# A helical minibinder for lipopolysaccharide heptosyltransferase II

Lipopolysaccharide heptosyltransferase II, here from Gammaproteobacteria, adds a heptose sugar to the inner core of lipopolysaccharide. The site in question is a mostly helical patch of leucines and aromatic residues, bordered by lysines and arginines.

Target sequence, possibly a single domain of the enzyme: MNILVIGPSWVGDMMMSHSLYQQLRIQYPHCNIDVMAPNWCKALLARMPEVRNAIEMPLGHGTFALGERYRLGKKLRGQYEMAIVLPNSLKSALIPLFAKISVRRGWKGESRYFLLNDLRNNKRDYPMMVQRYVALAFEKMPYRTRKQSRC

Starting binder, 67 residues: NAKELKKMEAFGMKKLIKILKEYEESMEKGELNEEEIDDILEKKLIKLDKEYAIEKKKLEEYEKKLN

Predicted complex (target, then binder):
């Protein structure tokens, strides 16, 4: 199973995302994880053994660049079965959509309900950012079911 | 200002959402082939990029006059 992660833009958040990749490898031992990130994060990602490829995000902070996002997404078609979108912005979900990735997972944001088809809405259960990242490694679980499974 | 930039970005995002909803509806109908629908989407996205760039440039020029 090939997984595309849309990484965060800040180095501290990117470091915290390593816990997500570790958890994904536990649940899917043979998965391939590619991380799309700003070029300055590529050296950091290269030190994470769980990451197969660091894909350069060609677009800087504050750019609209919808045509470029479309063309990059089209280039990625057929390569991934799942995408996990870590930033909360609407634009961060565009490349996975244009790549026609079947499972597009992320936290509920303002205006991106149809861009992500595996929305998670229990962010309050995870007060720390690293917990919110790691939670995205798991298939959707009702809160009630999770409590009962500890019996 | 920063408030006008936020309003401009919000308006651009509303237009983007409309374009994406039209794209999804076209795919569900199946009346056009996927290549035609993709071509229409790409053209609309490029047009929105150009419109946004024009409005952003106008705002940047206005800010220079205030300095």
């Amino acid at each position: 199973m090939n997984i595309l992660v849309i990484g965060p833009s800040w180095v501290g958040d990117m470091m915290m995302s390593h816990s997500l990749y570790q958890q994904l490898r536990i649940q899917y031992p043979h998965c391939n994880i590619d991380v799309m990130a700003p070029n300055w994060c590529k050296a950091l990602l290269a030190r994470m053994p769980e990451v197969r490829n660091a894909i350069e995000m060609p677009l800087g902070h504050g750019t609209f660049a919808l045509g470029e996002r479309y063309r990059l997404g089209k280039k990625l078609r057929g390569q991934y079965e799942m995408a996990i979108v870590l930033p909360n912005s609407l634009k961060s979900a565009l490349i996975p959509l244009f790549a026609k990735i079947s499972v597009r997972r992320g936290w509920k944001g303002e205006s991106r309900y149809f861009l992500l088809n595996d929305l998670r809405n229990n962010k309050r259960d995870y007060p720390m950012m690293v917990q919110r990242y790691v939670a995205l490694a798991f298939e959707k679980m009702p809160y009630r079911t999770r409590k009962q499974s500890r019996c | 200002n920063a408030k006008e930039l936020k309003k401009m970005e919000a308006f651009g995002m509303k237009k983007l959402i409309k374009i994406l909803k039209e794209y999804e509806e076209s795919m569900e109908k199946g009346e056009l082939n996927e290549e035609e629908i993709d071509d229409i989407l790409e053209k609309k996205l490029i047009k929105l990029d150009k419109e946004y760039a024009i409005e952003k440039k106008k705002l940047e020029e206005y800010e220079k006059k205030l300095n």

All structures and binding outcomes described here are computed predictions, not measurements.

The binder lays two helices across the site. The first covers target Leu90 and Phe114, the second covers target Leu66 and Tyr70, and both reach target Phe64 and Phe98. Each variant is made from the template, the best design so far, and compared with it. All mutations are in the binder. The binder residues discussed are numbered 52 or lower, and the target residues 62 or higher.

## 1. p.Tyr23Phe

Tyr23, in the first helix, only grazes target Arg77 and Lys100. Removing its hydroxyl is predicted to be tolerated, and the starting design remains the template. Phe23 has no lasting partner, and although several contacts shift elsewhere, the hydroxyl appears dispensable.

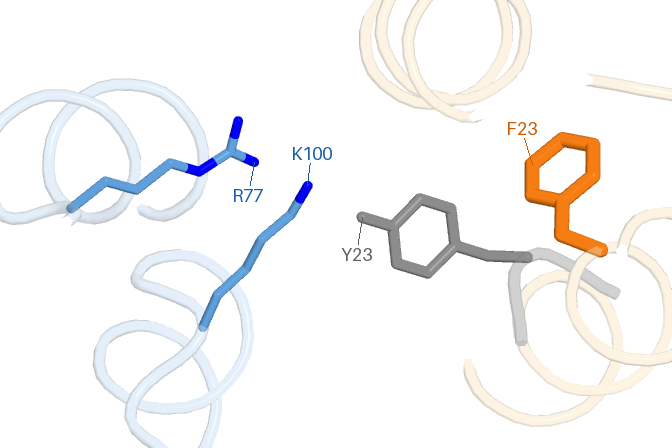
The mutation p.Tyr23Phe, with the old side chain gray, the new one orange, and target Arg77 and Lys100 blue. Dashes in these pictures mark polar contacts in a single prediction; the text follows the consensus of the predictions, so the two can differ.

## 2. p.Gly12Ala

Gly12, in the first helix, lies just within reach of target Phe64. Adding a methyl group is predicted to be advantageous, and this variant becomes the template. Ala12 rests against the ring, and binder Glu9 gains a salt bridge to target Lys91. The methyl probably fills a small gap, and alanine also favors a helix more than glycine does.

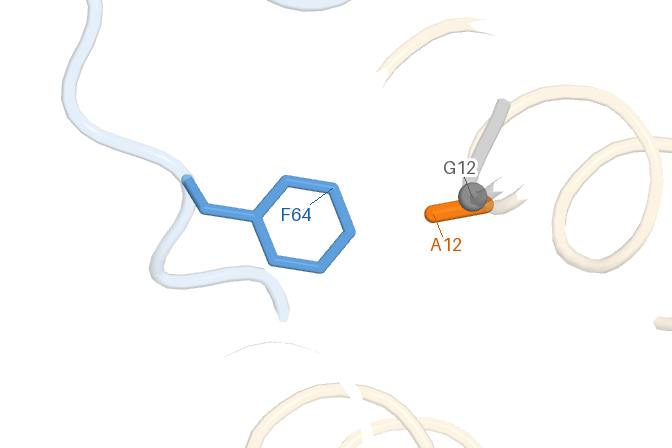
The mutation p.Gly12Ala beside target Phe64.

## 3. p.Met13Glu, p.Leu16His, p.Glu24Asp and p.Glu42Lys

Met13 touches target Phe64, Leu90 and Lys91, and Leu16 meets Leu66 and Leu94. Glu24 lies against target Phe114, and Glu42 against Tyr70. The combination is predicted to be severely damaging and is not kept. No reliable binding arrangement emerges. Burying polar groups among the target's leucines is a plausible cause, though no mutation is isolated.

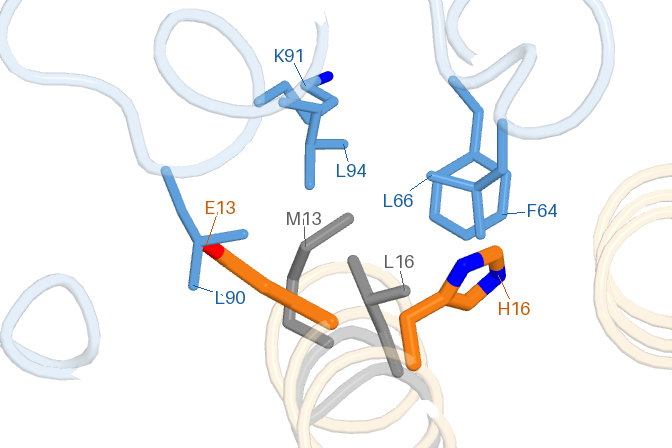
The mutations p.Met13Glu and p.Leu16His, laid onto the template's pose, with target Phe64, Leu66, Leu90, Lys91 and Leu94.

## 4. p.Glu9Arg, p.Ala12Ser, p.Leu48Ala and p.Asp49Glu

Glu9, Ala12 and Leu48 all touch target Phe64, with Glu9 also pairing with Lys91 and Leu48 meeting Leu66. Asp49 hydrogen-bonds to the backbone of target Leu66 and Gly67. Replacing all four is predicted to be strongly damaging, so the template stands. The binder cannot be placed with confidence. Alanine may leave a cavity, and the longer glutamate may fit poorly against the backbone.

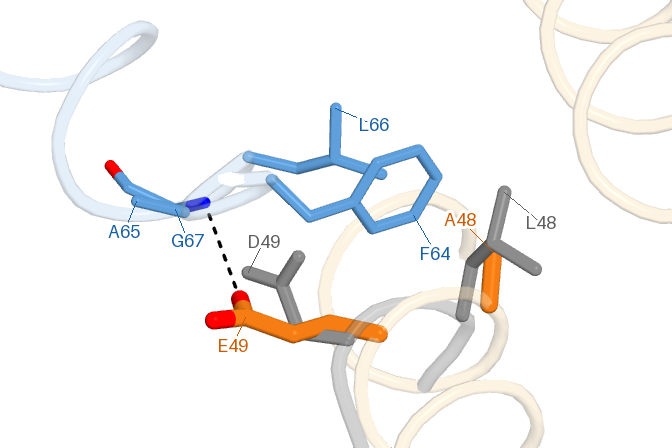
The mutations p.Asp49Glu and p.Leu48Ala with target Phe64, Ala65, Leu66 and Gly67.

## 5. p.Asp38Tyr, p.Leu48Ile and p.Tyr52Glu

In the second helix, Asp38 forms salt bridges to target Arg77 and Lys100, Leu48 touches Phe64 and Leu66, and Tyr52 leans on Phe64. This set is predicted to be severely damaging and is dropped. Its position on the target is uncertain, but losing an acid beside two cations and adding one beside a nonpolar ring could both be costly.

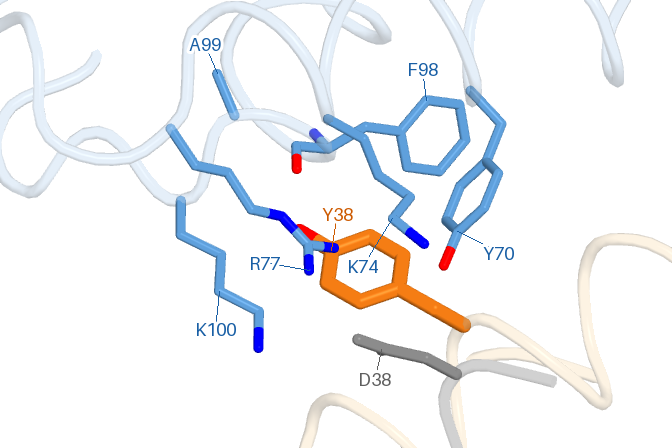
The mutation p.Asp38Tyr, laid onto the template's pose, near target Tyr70, Arg77, Phe98 and Lys100.

## 6. p.Leu41Phe

Leu41, in the second helix, sits against target Tyr70 and Phe98. An aromatic replacement is predicted to be damaging, and leucine stays. Phe41 keeps both partners, while binder Asp38 gains a hydrogen bond to Tyr70 and binder Met13 loses target Lys91. These contacts do not clearly explain the result; the rigid ring may simply fit less well.

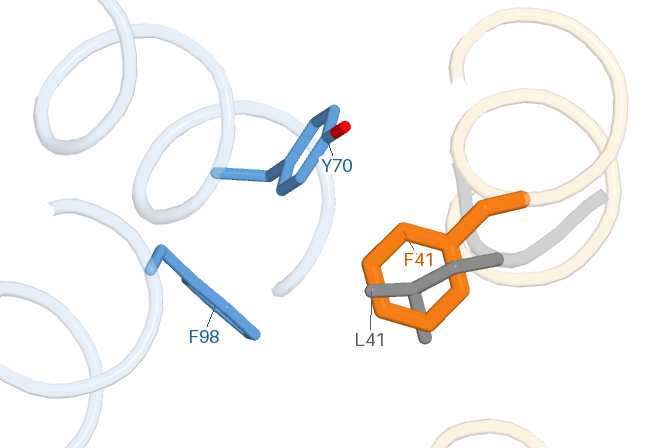
The mutation p.Leu41Phe with target Tyr70 and Phe98.

## 7. p.Met13Ile, p.Leu16Tyr, p.Tyr23Trp and p.Tyr52Val

Met13 and Leu16 together cover target Leu66, Leu90 and Leu94, Tyr23 skirts Arg77 and Lys100, and Tyr52 meets Phe64. The variant is predicted to be highly damaging, leaving the template unchanged. There is no dependable model of its contacts. Branching at position 13 and extra bulk at 16 might disturb the central fit, while valine at 52 offers less reach.

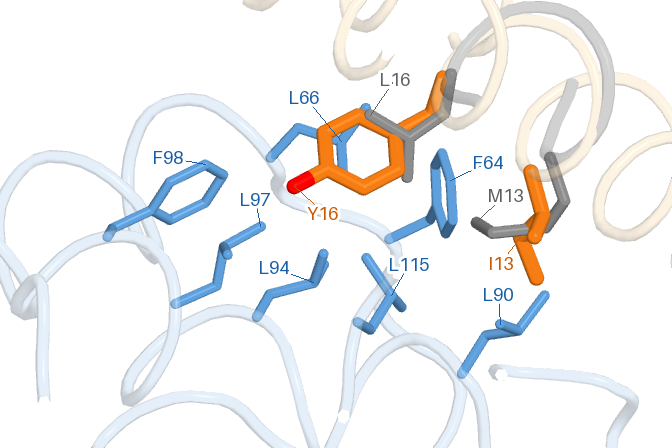
The mutations p.Met13Ile and p.Leu16Tyr among target residues including Phe64, Leu66, Leu90 and Leu94.

## 8. p.Glu9Tyr, p.Leu41Ile and p.Lys50Ile

Glu9 touches target Phe64 and pairs with Lys91, Leu41 meets Tyr70 and Phe98, and Lys50 has no regular partner. Together the mutations are predicted to be damaging, and the variant is set aside. Tyr9 lies against Phe64 and Lys91, and Ile50 stays free. Ile41 keeps Tyr70 but loses Phe98, a possible cause that cannot be separated here from the other changes.

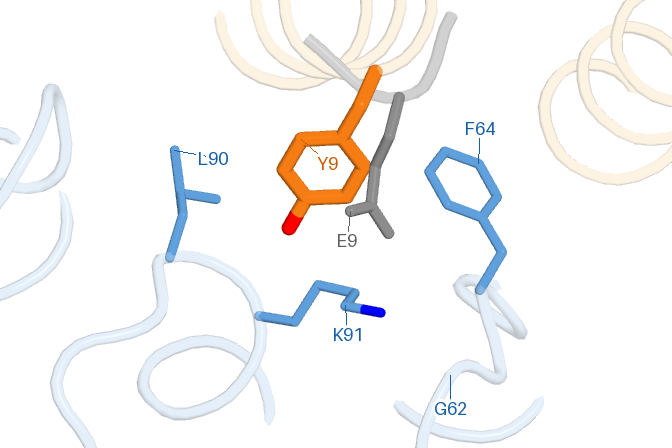
The mutation p.Glu9Tyr with target Gly62, Phe64, Leu90 and Lys91.

## 9. p.Tyr23Phe, p.Glu34Leu and p.Leu41Phe

Tyr23 brushes target Arg77 and Lys100, Glu34 forms a salt bridge to Lys100, and Leu41 contacts Tyr70 and Phe98. This combination is predicted to be severely damaging and is not retained. Phe41 keeps both aromatic partners, but neither Phe23 nor Leu34 holds a target contact. The lost salt bridge may add to the cost of Phe41 in this setting.

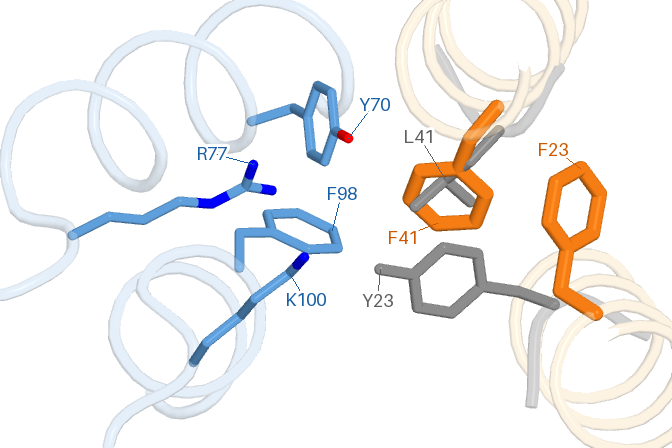
The mutations p.Leu41Phe and p.Tyr23Phe with target Tyr70, Arg77, Phe98 and Lys100.

## 10. p.Ile17Leu, p.Glu42Lys and p.Leu45Met

Ile17 touches target Leu90, Glu42 lies along Tyr70, and Leu45 nestles among Leu66, Tyr70 and Phe98. Changing all three is predicted to be strongly damaging, and the template holds. The binder adopts a different pose: Leu17 has no stable partner, Lys42 meets target Phe64, and Met45 meets Phe64, Leu94 and Leu115. The shift suggests that at least one original residue helps set the binder's orientation.

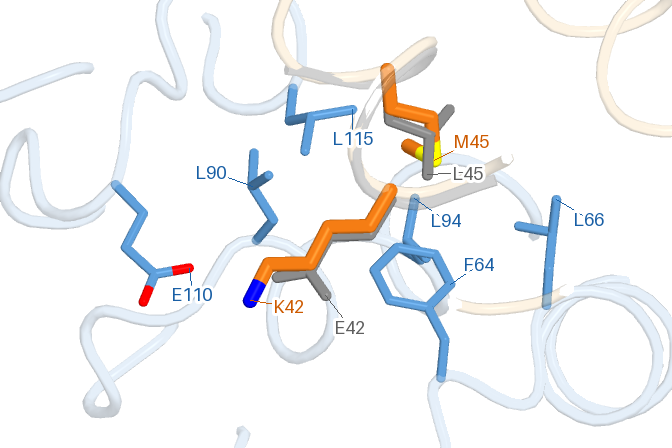
The mutations p.Leu45Met and p.Glu42Lys, with the old binder laid onto the new pose, near target Phe64, Leu94 and Leu115.

## 11. p.Glu34Leu, p.Leu41Phe and p.Leu45Val

Glu34 pairs with target Lys100, while Leu41 and Leu45 share Tyr70 and Phe98, and Leu45 also reaches Leu66. The mutations are predicted to be severely damaging and are discarded. Phe41 now misses Tyr70, Val45 misses Phe98, and Leu34 has no partner. Binder Asp38 also loses target Arg77. Poorer nonpolar fit and lost charge pairing probably act together.

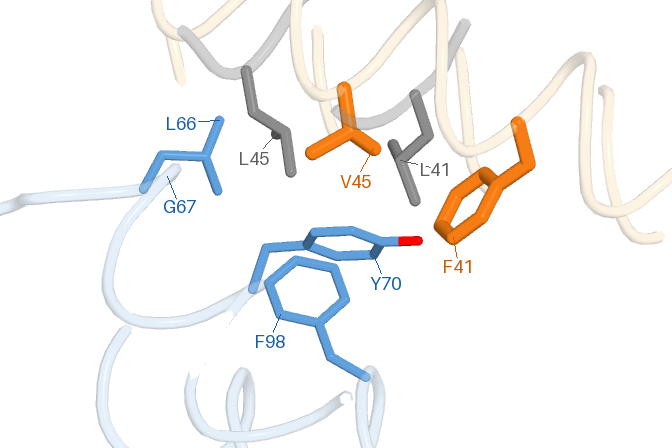
The mutations p.Leu45Val and p.Leu41Phe with target Leu66, Gly67, Tyr70 and Phe98.

## 12. p.Glu24Gln, p.Glu34Ile, p.Leu41Phe and p.Leu48Thr

Glu24 touches target Phe114, Glu34 pairs with Lys100, Leu41 meets Tyr70 and Phe98, and Leu48 meets Phe64 and Leu66. The variant is predicted to be damaging and goes no further. Gln24 and Ile34 lack stable partners, Thr48 keeps only Leu66, and Phe41 retains both rings. Phe41 alone gives a similar outcome, so losing the Glu34 salt bridge need not always add a large penalty.

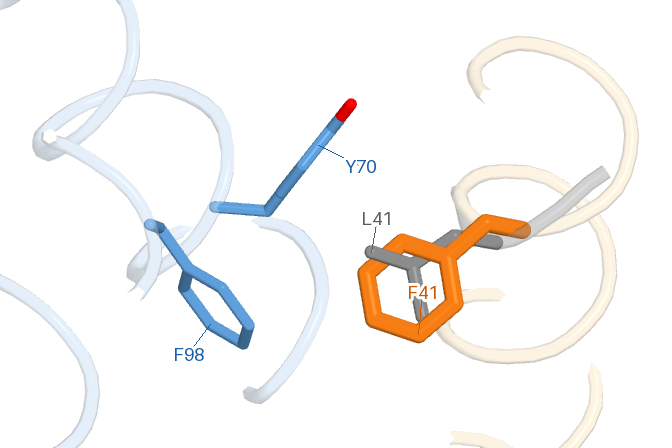
The mutation p.Leu41Phe in this variant, beside target Tyr70 and Phe98.

## 13. p.Lys21Arg

Lys21, in the first helix, lies against target Phe114. Arginine is predicted to be tolerated, with no gain to displace the template. Arg21 keeps the same contact, suggesting that either long, basic side chain can cover this ring.

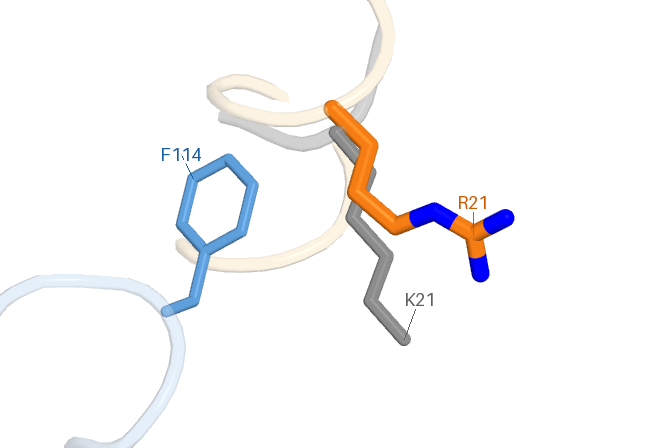
The mutation p.Lys21Arg beside target Phe114.

## 14. p.Glu9Asp, p.Met13Trp and p.Tyr52Leu

All three original residues touch target Phe64; Glu9 also pairs with Lys91, and Met13 reaches Leu90 and Lys91. Their replacement is predicted to be damaging and is not carried forward. Asp9 and Leu52 keep Phe64, but the salt bridge disappears. Trp13 retains Leu90 and trades its other partners for target Ser111 and Leu115, perhaps because it is too large for methionine's space.

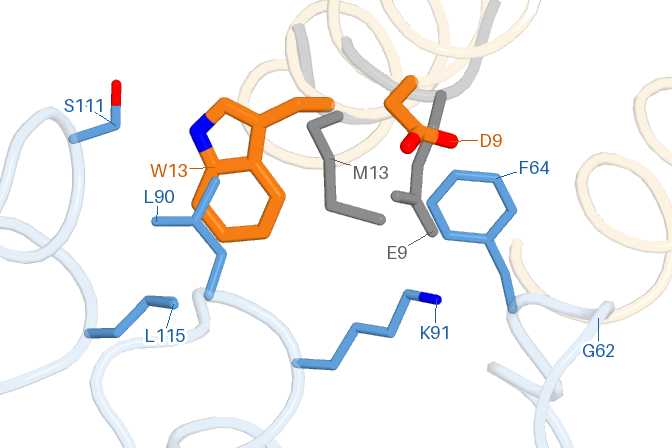
The mutations p.Met13Trp and p.Glu9Asp near target Phe64, Leu90, Lys91, Ser111 and Leu115.

## 15. p.Leu20Ile

Leu20, in the first helix, contacts target Leu97, Phe98 and Phe114. Its isomer is predicted to be tolerated, and the template keeps leucine. Ile20 exchanges Phe98 for target Leu115, while binder Glu24 loses Phe114. This hydrophobic area seems broad enough for either shape.

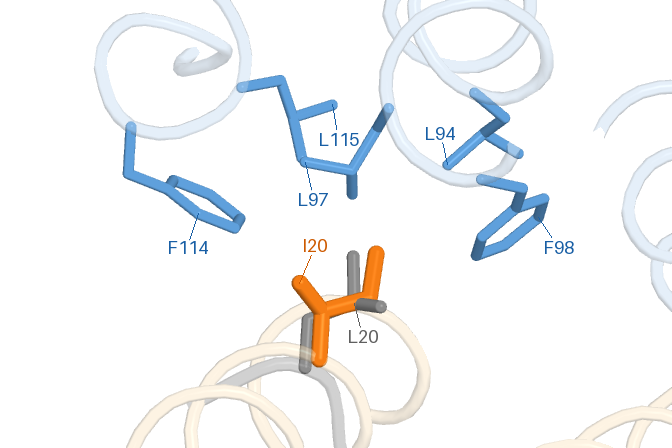
The mutation p.Leu20Ile with target Leu94, Leu97, Phe98, Phe114 and Leu115.

## 16. p.Met8Ile, p.Glu9Tyr and p.Glu24Gln

In the first helix, Met8 has no regular partner, Glu9 engages target Phe64 and Lys91, and Glu24 touches Phe114. The set is predicted to be advantageous, and all three mutations enter the template. Tyr9 rests on Phe64 and hydrogen-bonds to Lys91, Gln24 hydrogen-bonds to the Phe114 backbone, and Ile8 stays free. Binder Met13 loses Lys91, and binder Leu20 loses target Leu97.

Tyrosine offers both a ring and a polar tip, and glutamine can donate a hydrogen bond where glutamate cannot. Either may help, but neither is isolated, and both also occur in damaging variants that alter Leu41.

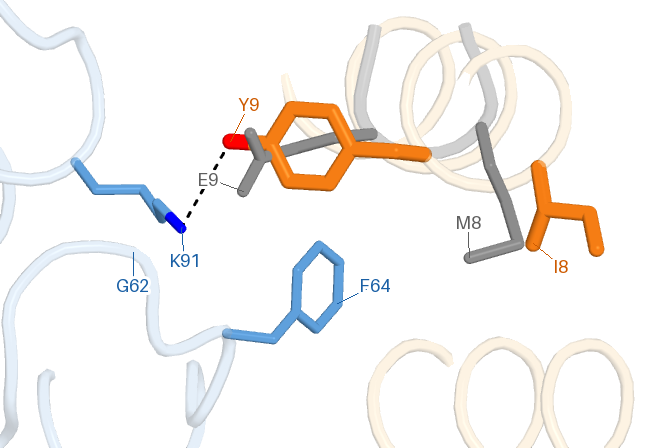
The mutations p.Glu9Tyr and p.Met8Ile with target Gly62, Phe64 and Lys91.

## 17. p.Phe11Asn

Phe11, in the first helix, makes no sustained contact with the target. A small polar replacement is predicted to be tolerated, and the template is unchanged. Asn11 also stays off the interface, which probably explains the lack of effect.

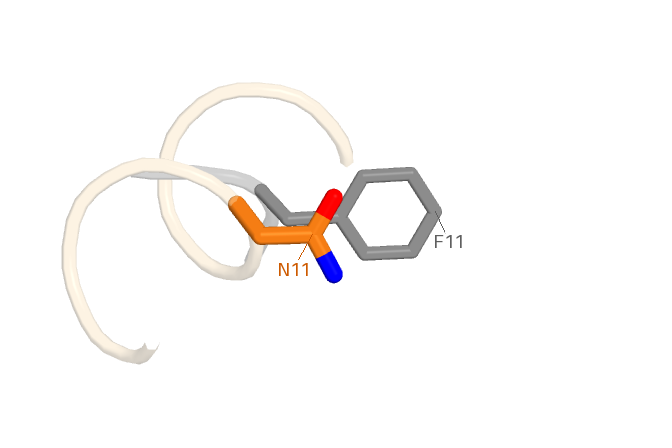
The mutation p.Phe11Asn, with no target residue close enough to draw.

## 18. p.Ala2Ser

Ala2 lies near the start of the first helix, without a target partner. Serine is predicted to be tolerated but is not adopted. It finds no partner either, so its hydroxyl presumably adds nothing to recognition.

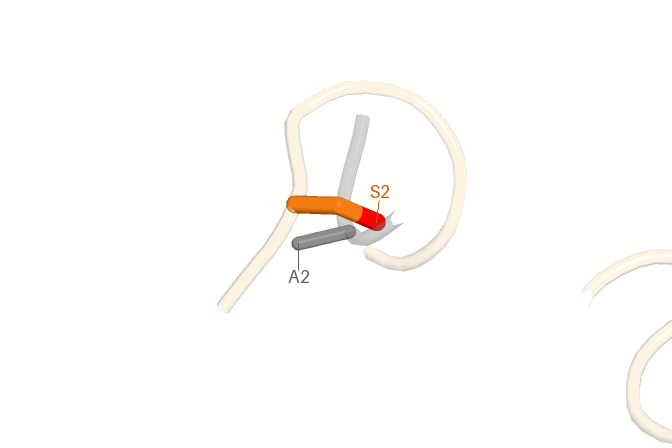
The mutation p.Ala2Ser, too far from the target for any of its residues to appear.

## 19. p.Met27Leu, p.Glu28Lys, p.Asn33Ser and p.Lys50Ile

Met27, late in the first helix, just brushes target Lys100. Neighboring Glu28, loop residue Asn33 and second-helix Lys50 have no lasting target contacts. The combination is predicted to be advantageous and becomes the template. None of the new residues holds a target contact, so the interface does not explain the gain. An effect on the binder's own fold or charge distribution is possible.

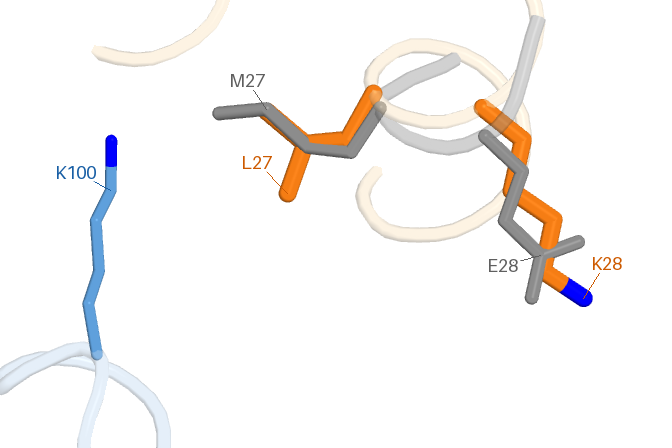
The mutations p.Met27Leu and p.Glu28Lys with target Lys100.

## The final design and what the target favors

Variant 19 is the best design overall and is predicted to be far better than the start. It carries p.Met8Ile, p.Glu9Tyr, p.Gly12Ala, p.Glu24Gln, p.Met27Leu, p.Glu28Lys, p.Asn33Ser and p.Lys50Ile, and its interface is modelled with confidence.

Final sequence: NAKELKKIYAFAMKKLIKILKEYQESLKKGELSEEEIDDILEKKLIKLDIEYAIEKKKLEEYEKKLN

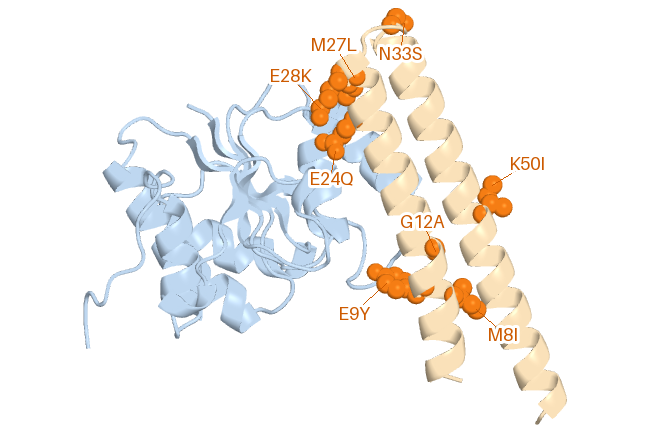
The whole final complex, with the target pale blue, the binder pale orange and side chains that differ from the start as orange spheres.

The predictions favor an aliphatic center. Binder Met13, Leu16, Ile17 and Leu20 cover the target's leucines and reach Phe114, while Leu41 and Leu45 fit against target Tyr70 and Phe98. Target Phe64 is surrounded by binder Tyr9, Ala12, Leu48 and Tyr52. Alanine in place of glycine at 12 is the only gain traced to a single mutation.

Around this center, the favored design matches polar groups. Binder Glu34, Asp38 and Glu42 supply acids for target Lys100, Arg77 and Arg71. Asp49 hydrogen-bonds to the target backbone at Leu66 and Gly67, and Gln24 does so at Phe114. There is latitude for isoleucine at binder position 20, arginine at 21, and changes at the peripheral positions 2, 11 and 23.

The predictions most directly disfavor phenylalanine at 41. On the weaker evidence of combined mutations, they also argue against polar or bulky residues at 13 and 16, shorter side chains at 45 and 48, and removing the acids that face the target's basic rim.